Q: The target is a glutaredoxin domain-containing protein from Blepharisma stoltei, with the sequence MGCYCSGEDRHSDFHGCVNPFVQVVNDQIKEYDVIIYSKSKDEKSFEAKNLLRKYSIAFEYFELDKLNDDNQVHCVLVELTEKRHPPYIFINGKFWGGIVELQKGLESGEIKALLA

The starting minibinder is QSLKSEFSELQQIIFNILLQQLRRAAQQGSEKAVREVLRLIKQGIRIMKRIRKEIDAVEAALQQQQ

Backbone model:
Amino acid sequence: MGCYCSGEDRHSDFHGCVNPFVQVVNDQIKEYDVIIYSKSKDEKSFEAKNLLRKYSIAFEYFELDKLNDDNQVHCVLVELTEKRHPPYIFINGKFWGGIVELQKGLESGEIKALLA
Amino acid sequence: QSLKSEFSELQQIIFNILLQQLRRAAQQGSEKAVREVLRLIKQGIRIMKRIRKEIDAVEAALQQQQ
């Protein structure tokens, strides 16, 4: 059962190892209160970062198109979230969604309540 | 503000380097190398988070002095 994603068509059999990029992503999303996996030239990714800045919410981000990982982090995100395109927004270790879900959660006050 | 921006860029660079090492270890088929790089990545995430908290604390203290 290889790792398949929209930009990579390669099995990821690591000689009996589980896909190690799953561990990396899981460790990352657990350690940060708000983390965005973005794309450097993606309009929706840019809007998500600007929305968080507008609401004065601290966040970390990593740009998938600048990672030299053979697209493995992006592949893991697609499998975890069933979302094919950035941004991927995680809050308190849970997938929140993309730009639409972020905007709704900020406008409702739900996200700020979760981070208090 | 320039400190937060510079640290964010440093985090990107460090994370990318560690991911390259993970890919290399996985391509070599070495379970020991993969586990070692995963350990380093986890340690790096925790160190970077700690540093970010210190930067935030310094910036908050400076704002209260104004």

How does it sit?

A: Every structure and effect described here comes from computer prediction rather than measurement. Two binder helices lie against the target. The first sets F15, L19 and L22 on a largely hydrophobic patch that includes target P20, F21, V24, F62 and L67. The second follows the target helix from P20 to E31.

Q: The first candidate is L38I/I45M/R52V. L38 touches target P20 and Q23, I45 meets target D27, Q28, E31 and Y32, and R52 pairs with target E60. How does predicted binding shift, if at all?

A: It hardly shifts. I38 keeps both contacts, M45 loses only Y32, and V52 leaves the interface, so that salt bridge seems dispensable.

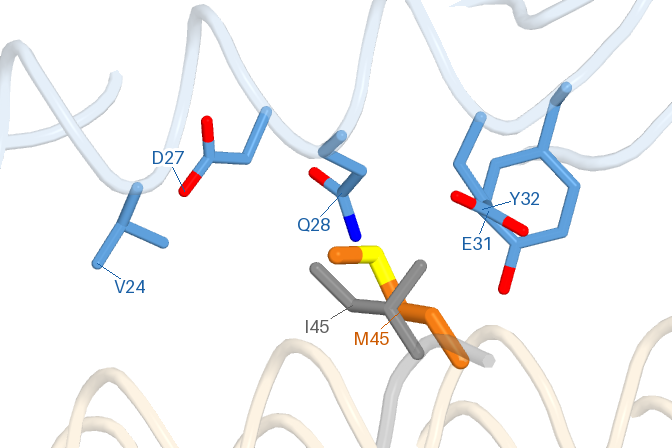
I45M beside target D27, Q28, E31 and Y32, with the old side chain gray, the new one orange and target residues blue. The close-ups each come from a single predicted structure, whose polar contacts are dashed; the description keeps to bonds found in a majority of the models.

Q: L22 rests on target P20 and F21, and R23 on target N68 and D69. L22E/R23E/R52A: keep or toss?

A: Toss; predicted binding worsens greatly. E22 loses F21, E23 approaches target D70, and A52 only grazes target E60. Charge on a hydrophobic patch and repulsion between acids probably both hurt.

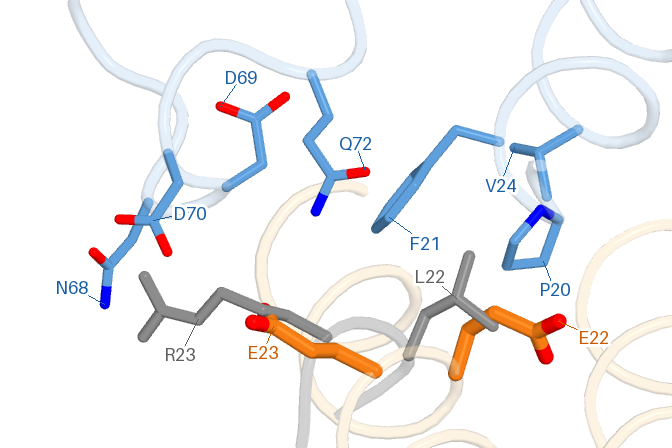
L22E/R23E with target P20, F21, N68, D69 and D70.

Q: F15 spans target V24, Q28, F62 and L67, and Q20 touches target N68. Is binding worse or better with F15V/Q20E/L38S?

A: Worse, by prediction. E20 still reaches N68, but V15 retains only F62 and S38 just brushes target P20. The smaller side chains likely leave gaps.

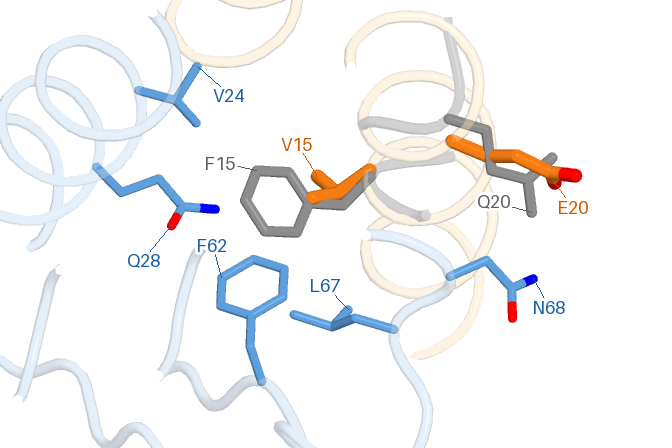
F15V/Q20E with target V24, Q28, F62, L67 and N68.

Q: A26 grazes target F14, and R46 forms a salt bridge with target E31. What's the outcome of A26V/R46K?

A: A predicted improvement, making this the running best. V26 packs against target Y4 and F14, while K46 scarcely reaches E31. Extra hydrophobic contact may explain it, though neither mutation is tested alone.

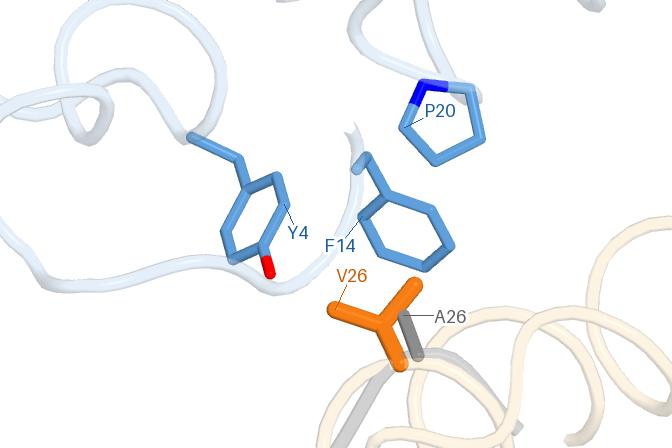
A26V with target Y4, F14 and P20.

Q: Q11 hydrogen-bonds to target E60 and touches target F62, while L22 covers target P20 and F21. True or false: Q11R/L22S binds less well than the running best.

A: True; it is predicted to bind far less well. No reliable placement emerges, so there are no contacts to explain it. Losing leucine's hydrophobic bulk is one possibility.

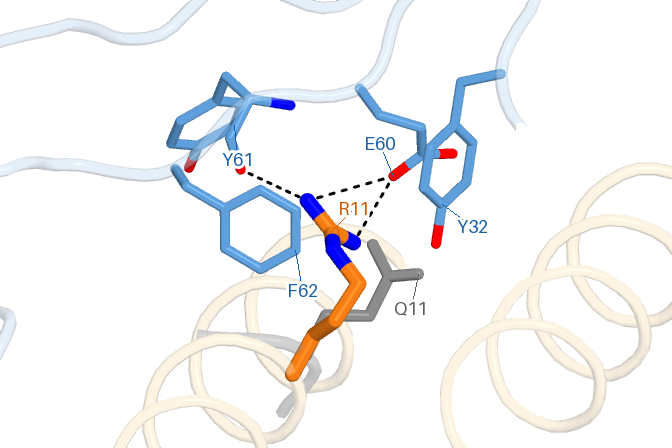
Q11R with target Y32, E60, Y61 and F62.

Q: N16 touches target L67 and N68, hydrogen-bonding to the latter's backbone, and F15 has its four partners. Which way does F15S/N16Q move binding?

A: Downward, in the prediction. S15 keeps only target F62, and Q16 bonds to the backbone of target K66 instead. Again, the missing aromatic ring is a likely cost.

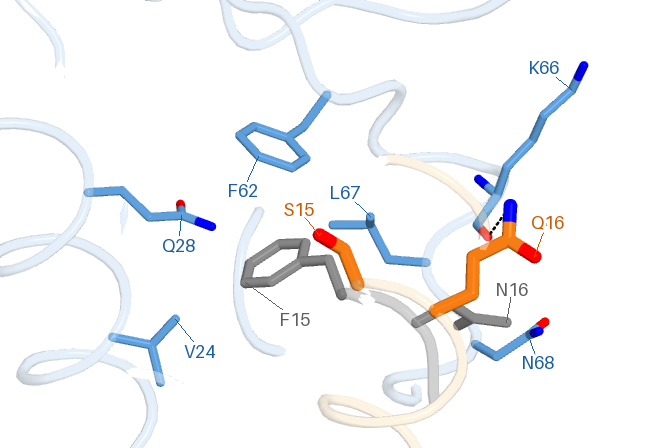
F15S/N16Q with target V24, Q28, F62, K66, L67 and N68.

Q: The binder's own E31 touches target F14, and L38 sits on target P20 and Q23. Keep or toss E31T/L38F?

A: Toss; modelled binding falls sharply. T31 makes no lasting contact, and F38 trades P20 for target V24. The ring may be too bulky for this spot.

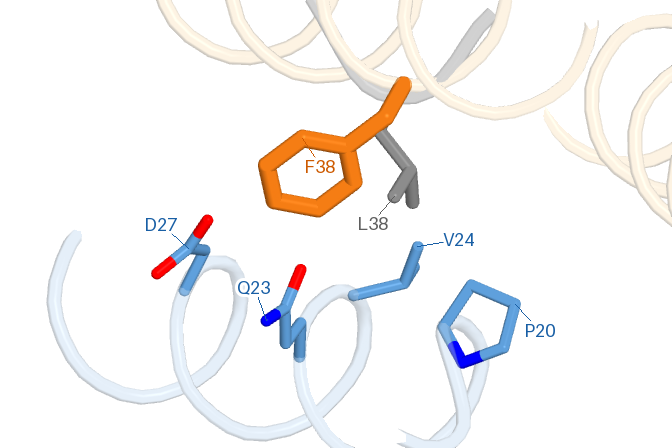
L38F with target P20, Q23, V24 and D27.

Q: S8 touches target Y61, Q11 bonds to target E60, and I45 lies across target D27, Q28, E31 and Y32. Is S8G/Q11L/I45V worse or better?

A: Predicted worse. G8 loses Y61, L11 touches only target F62, and V45 loses D27. Binder K49 also loses its salt bridge to target E31. Small losses may add up, and glycine tends to loosen helices.

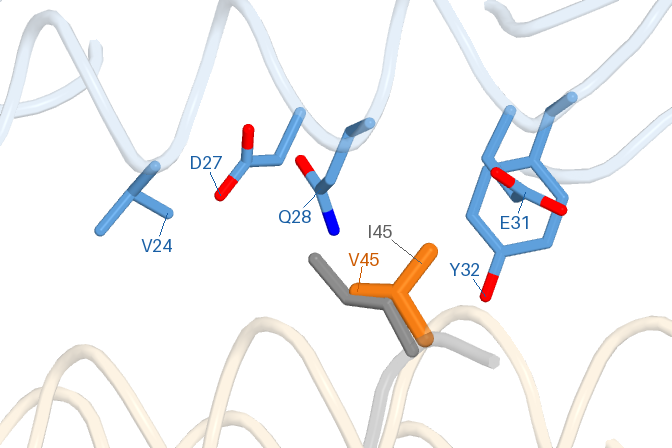
I45V with target V24, D27, Q28, E31 and Y32.

Q: V26 packs against target Y4 and F14, and I45 has those same four neighbors. What comes of V26S/I45W?

A: A large predicted reduction. S26 merely skims target P20, W45 keeps only target Q28 and E31, and binder I41 loses target V24. Lost hydrophobic contact and crowding by tryptophan could both contribute.

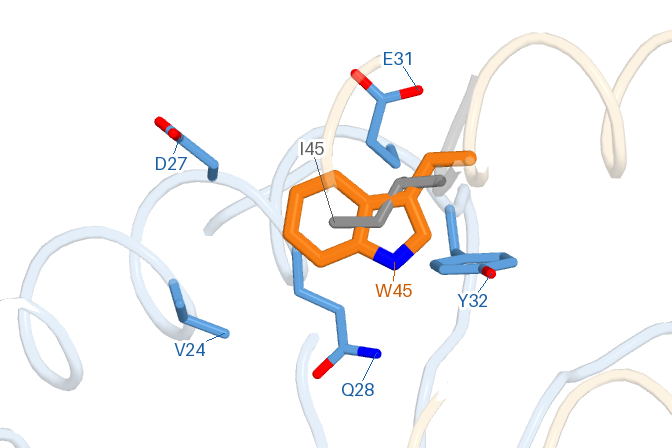
I45W with target V24, D27, Q28, E31 and Y32.

Q: L19 nestles among target F21, L67, D69 and V73, beside binder F15, while I45 lies on the target helix. True or false: F15L/L19K/I45S weakens binding.

A: True, and severely, by prediction. The binder finds no dependable position, so the cause is uncertain, but lysine plausibly suits L19's mostly hydrophobic pocket poorly.

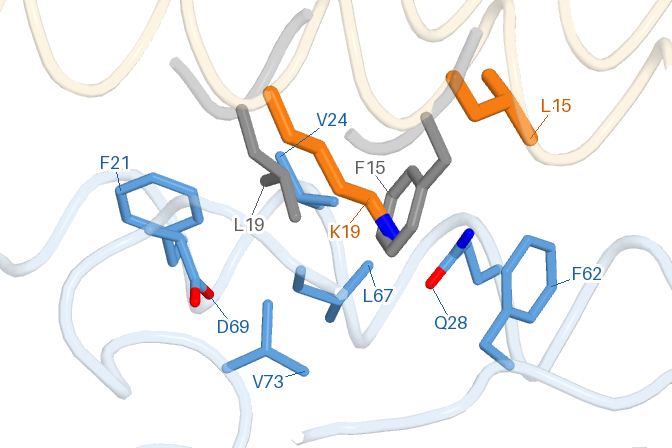
F15L/L19K with target F21, V24, F62, L67 and V73.

Q: F15 and L19 share target L67, and L38 covers target P20 and Q23. How does binding respond to F15P/L19Q/L38I?

A: It is predicted to drop steeply, again without a trustworthy pose. I38 appears in an earlier neutral candidate, so suspicion falls on helix-breaking proline and polar glutamine.

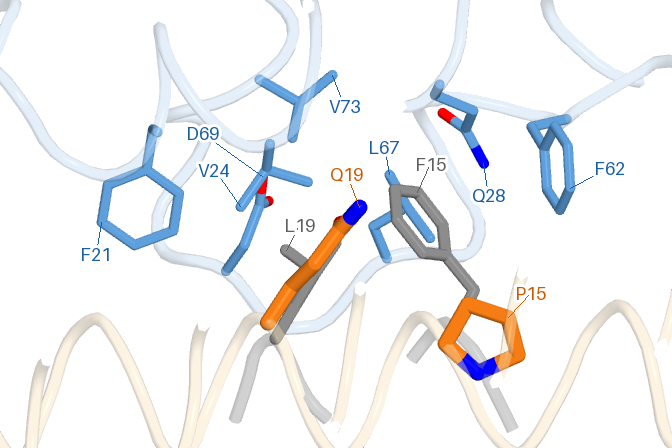
F15P/L19Q laid onto the earlier design's pose, with target F21, V24, F62, L67 and V73.

Q: S8 touches target Y61, and K46 only grazes target E31. S8H/K46Q: keep or toss?

A: Either; predicted binding is about the same, so the running best stays. H8 hydrogen-bonds to target E60 and Y61, while Q46 loses contact. New bonds at an exposed edge may do little more than replace bonds to water.

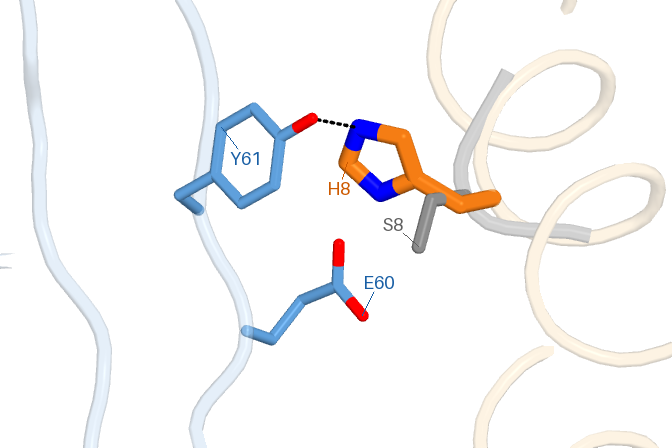
S8H with target E60 and Y61.

Q: N16 bonds to target N68's backbone, Q20 touches that same residue, and V34 meets target F14 and P20. Worse or better with N16Y/Q20S/V34L?

A: Worse, as modelled. Y16 keeps its packing without the bond, S20 loses contact, and L34 loses F14. Binder R23 also loosens its hold on target N68 and D69. The combined losses along this loop may be responsible.

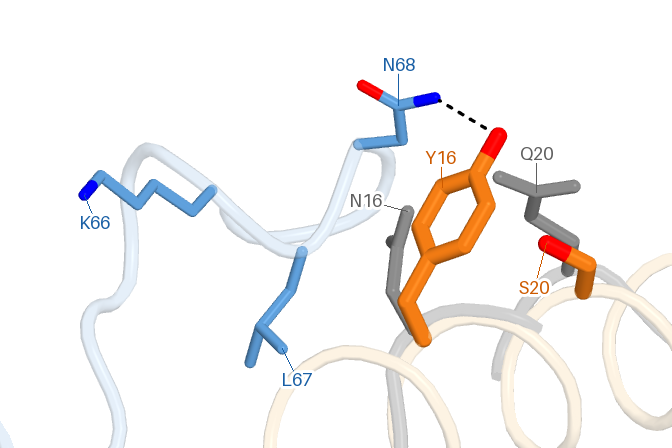
N16Y/Q20S with target K66, L67 and N68.

Q: With L22 on target P20 and F21, and K46 near target E31, what's the outcome of L22V/K46D?

A: A large reduction in predicted binding. V22 retains both partners, but D46 puts a negative charge beside target E31. Repulsion is the likelier cause, although the shorter valine may contribute.

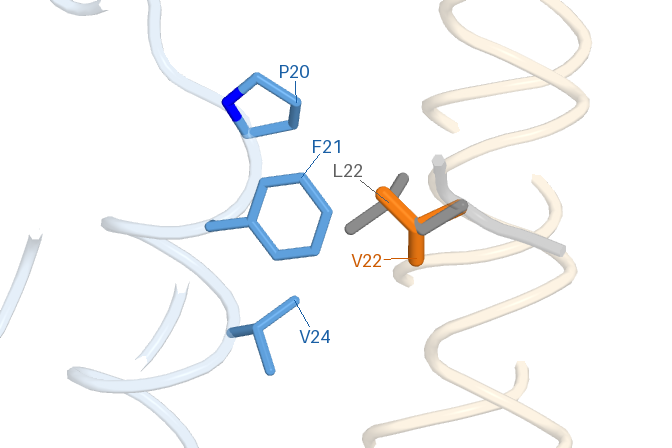
L22V with target P20, F21 and V24.

Q: L22 covers target P20 and F21, binder E31 touches target F14, and I45 meets target D27, Q28, E31 and Y32. True or false: L22I/E31R/I45N binds less well than the running best.

A: False; it is predicted to bind better and becomes the running best. I22 keeps both partners, R31 makes no lasting contact, and N45 hydrogen-bonds to Q28 and Y32. Binder K46 now pairs with target E31, and K49 with target D33. An amide may suit these polar neighbors better than a hydrocarbon does.

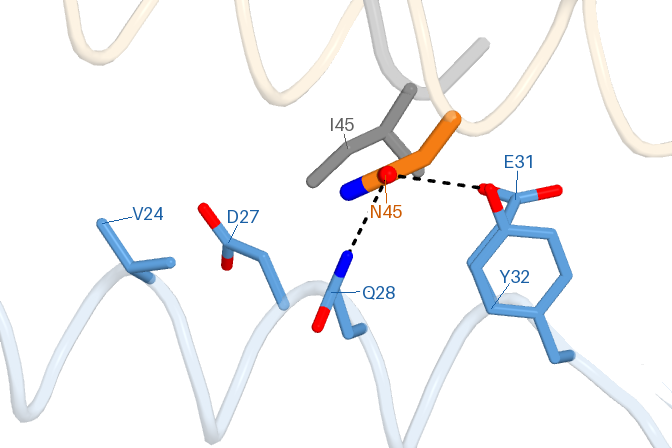
I45N with target V24, D27, Q28, E31 and Y32.

Q: R31 is off the interface, and N45 bonds to target Q28 and Y32. How does binding shift with R31E/N45I?

A: Sharply downward, by prediction. Binder E31 regains target F14 and I45 its former packing, but both hydrogen bonds vanish. Since I22 remains, it seems insufficient by itself to explain the previous gain.

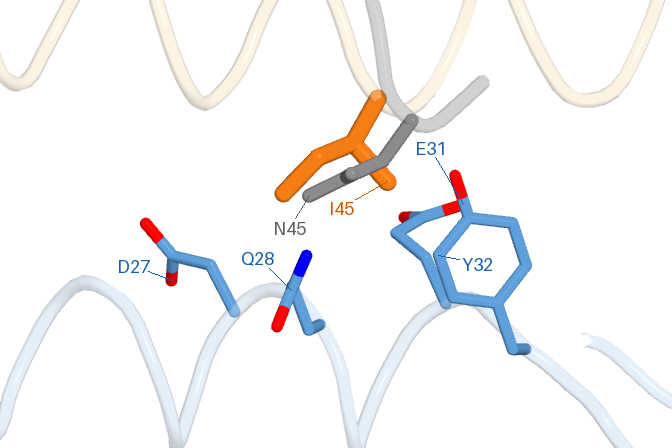
N45I with target D27, Q28, E31 and Y32.

Q: N16 touches target L67 and bonds to target N68's backbone, while R31 and A61 have no regular partners. Keep or toss N16V/R31E/A61E?

A: Either; predicted binding barely changes, and the running best stands. V16 keeps L67, binder Q20 takes over the backbone bond, and neither glutamate engages the target. Tolerating R31E here points to N45I as the previous candidate's problem, although N45's bond to target Q28 is lost here without evident cost.

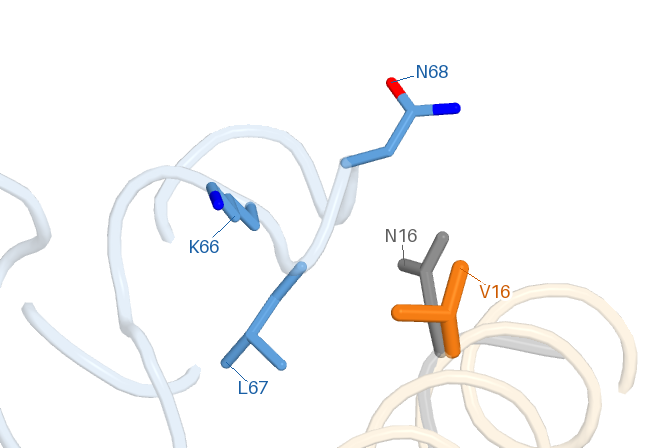
N16V with target K66, L67 and N68.

Q: E6 has no target partner, and Q11 bonds to target E60 and touches target F62. Is E6I/Q11K worse or better?

A: Neither, in the prediction, so it isn't carried forward. I6 stays clear of the target. K11 keeps F62, forms a salt bridge with E60 and bonds to target Y61's backbone, perhaps just exchanging one adequate polar arrangement for another.

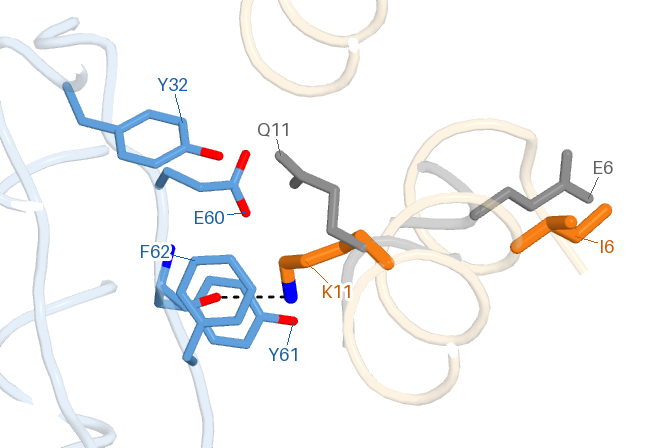
E6I/Q11K with target Y32, E60, Y61 and F62.

Q: Which design is best overall?

A: The one carrying L22I/A26V/E31R/I45N/R46K, which is predicted to bind far better than the start, with a confidently modelled interface: QSLKSEFSELQQIIFNILLQQIRRAVQQGSRKAVREVLRLIKQGNKIMKRIRKEIDAVEAALQQQQ

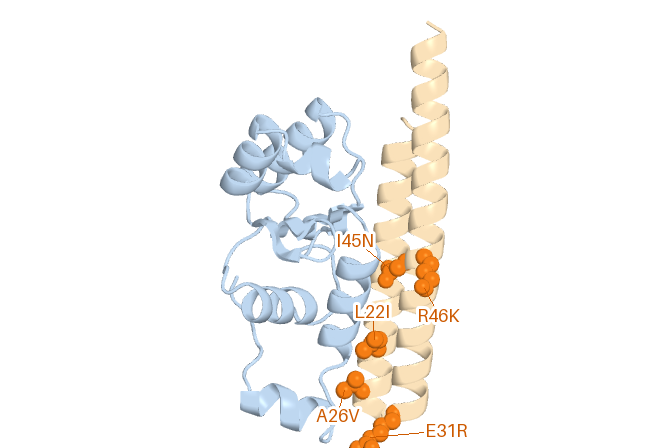
The final complex, with the target pale blue, the binder pale orange and side chains that differ from the start as orange spheres.

Q: What does this target want from a binder?

A: The predictions favor a hydrophobic center: F15 and L19 against target F21, V24, F62 and L67, leucine or isoleucine at 22 and 38 around target P20, and I41 on target V24. Valine at 26 arrives with a gain, though it has no steady contact in the final model.

Around that center, they favor polar partners: N45 for target Q28 and Y32, and positive side chains at 23, 46 and 49 for target D70, E31 and D33. Binder positions 8, 11, 16, 31 and 52 allow some variation.

They disfavor shrinking F15, polar residues at 19 or 22, large rings at 38 or 45, and acids at 23 or 46. Because the mutations come in groups, each single-position preference remains an inference.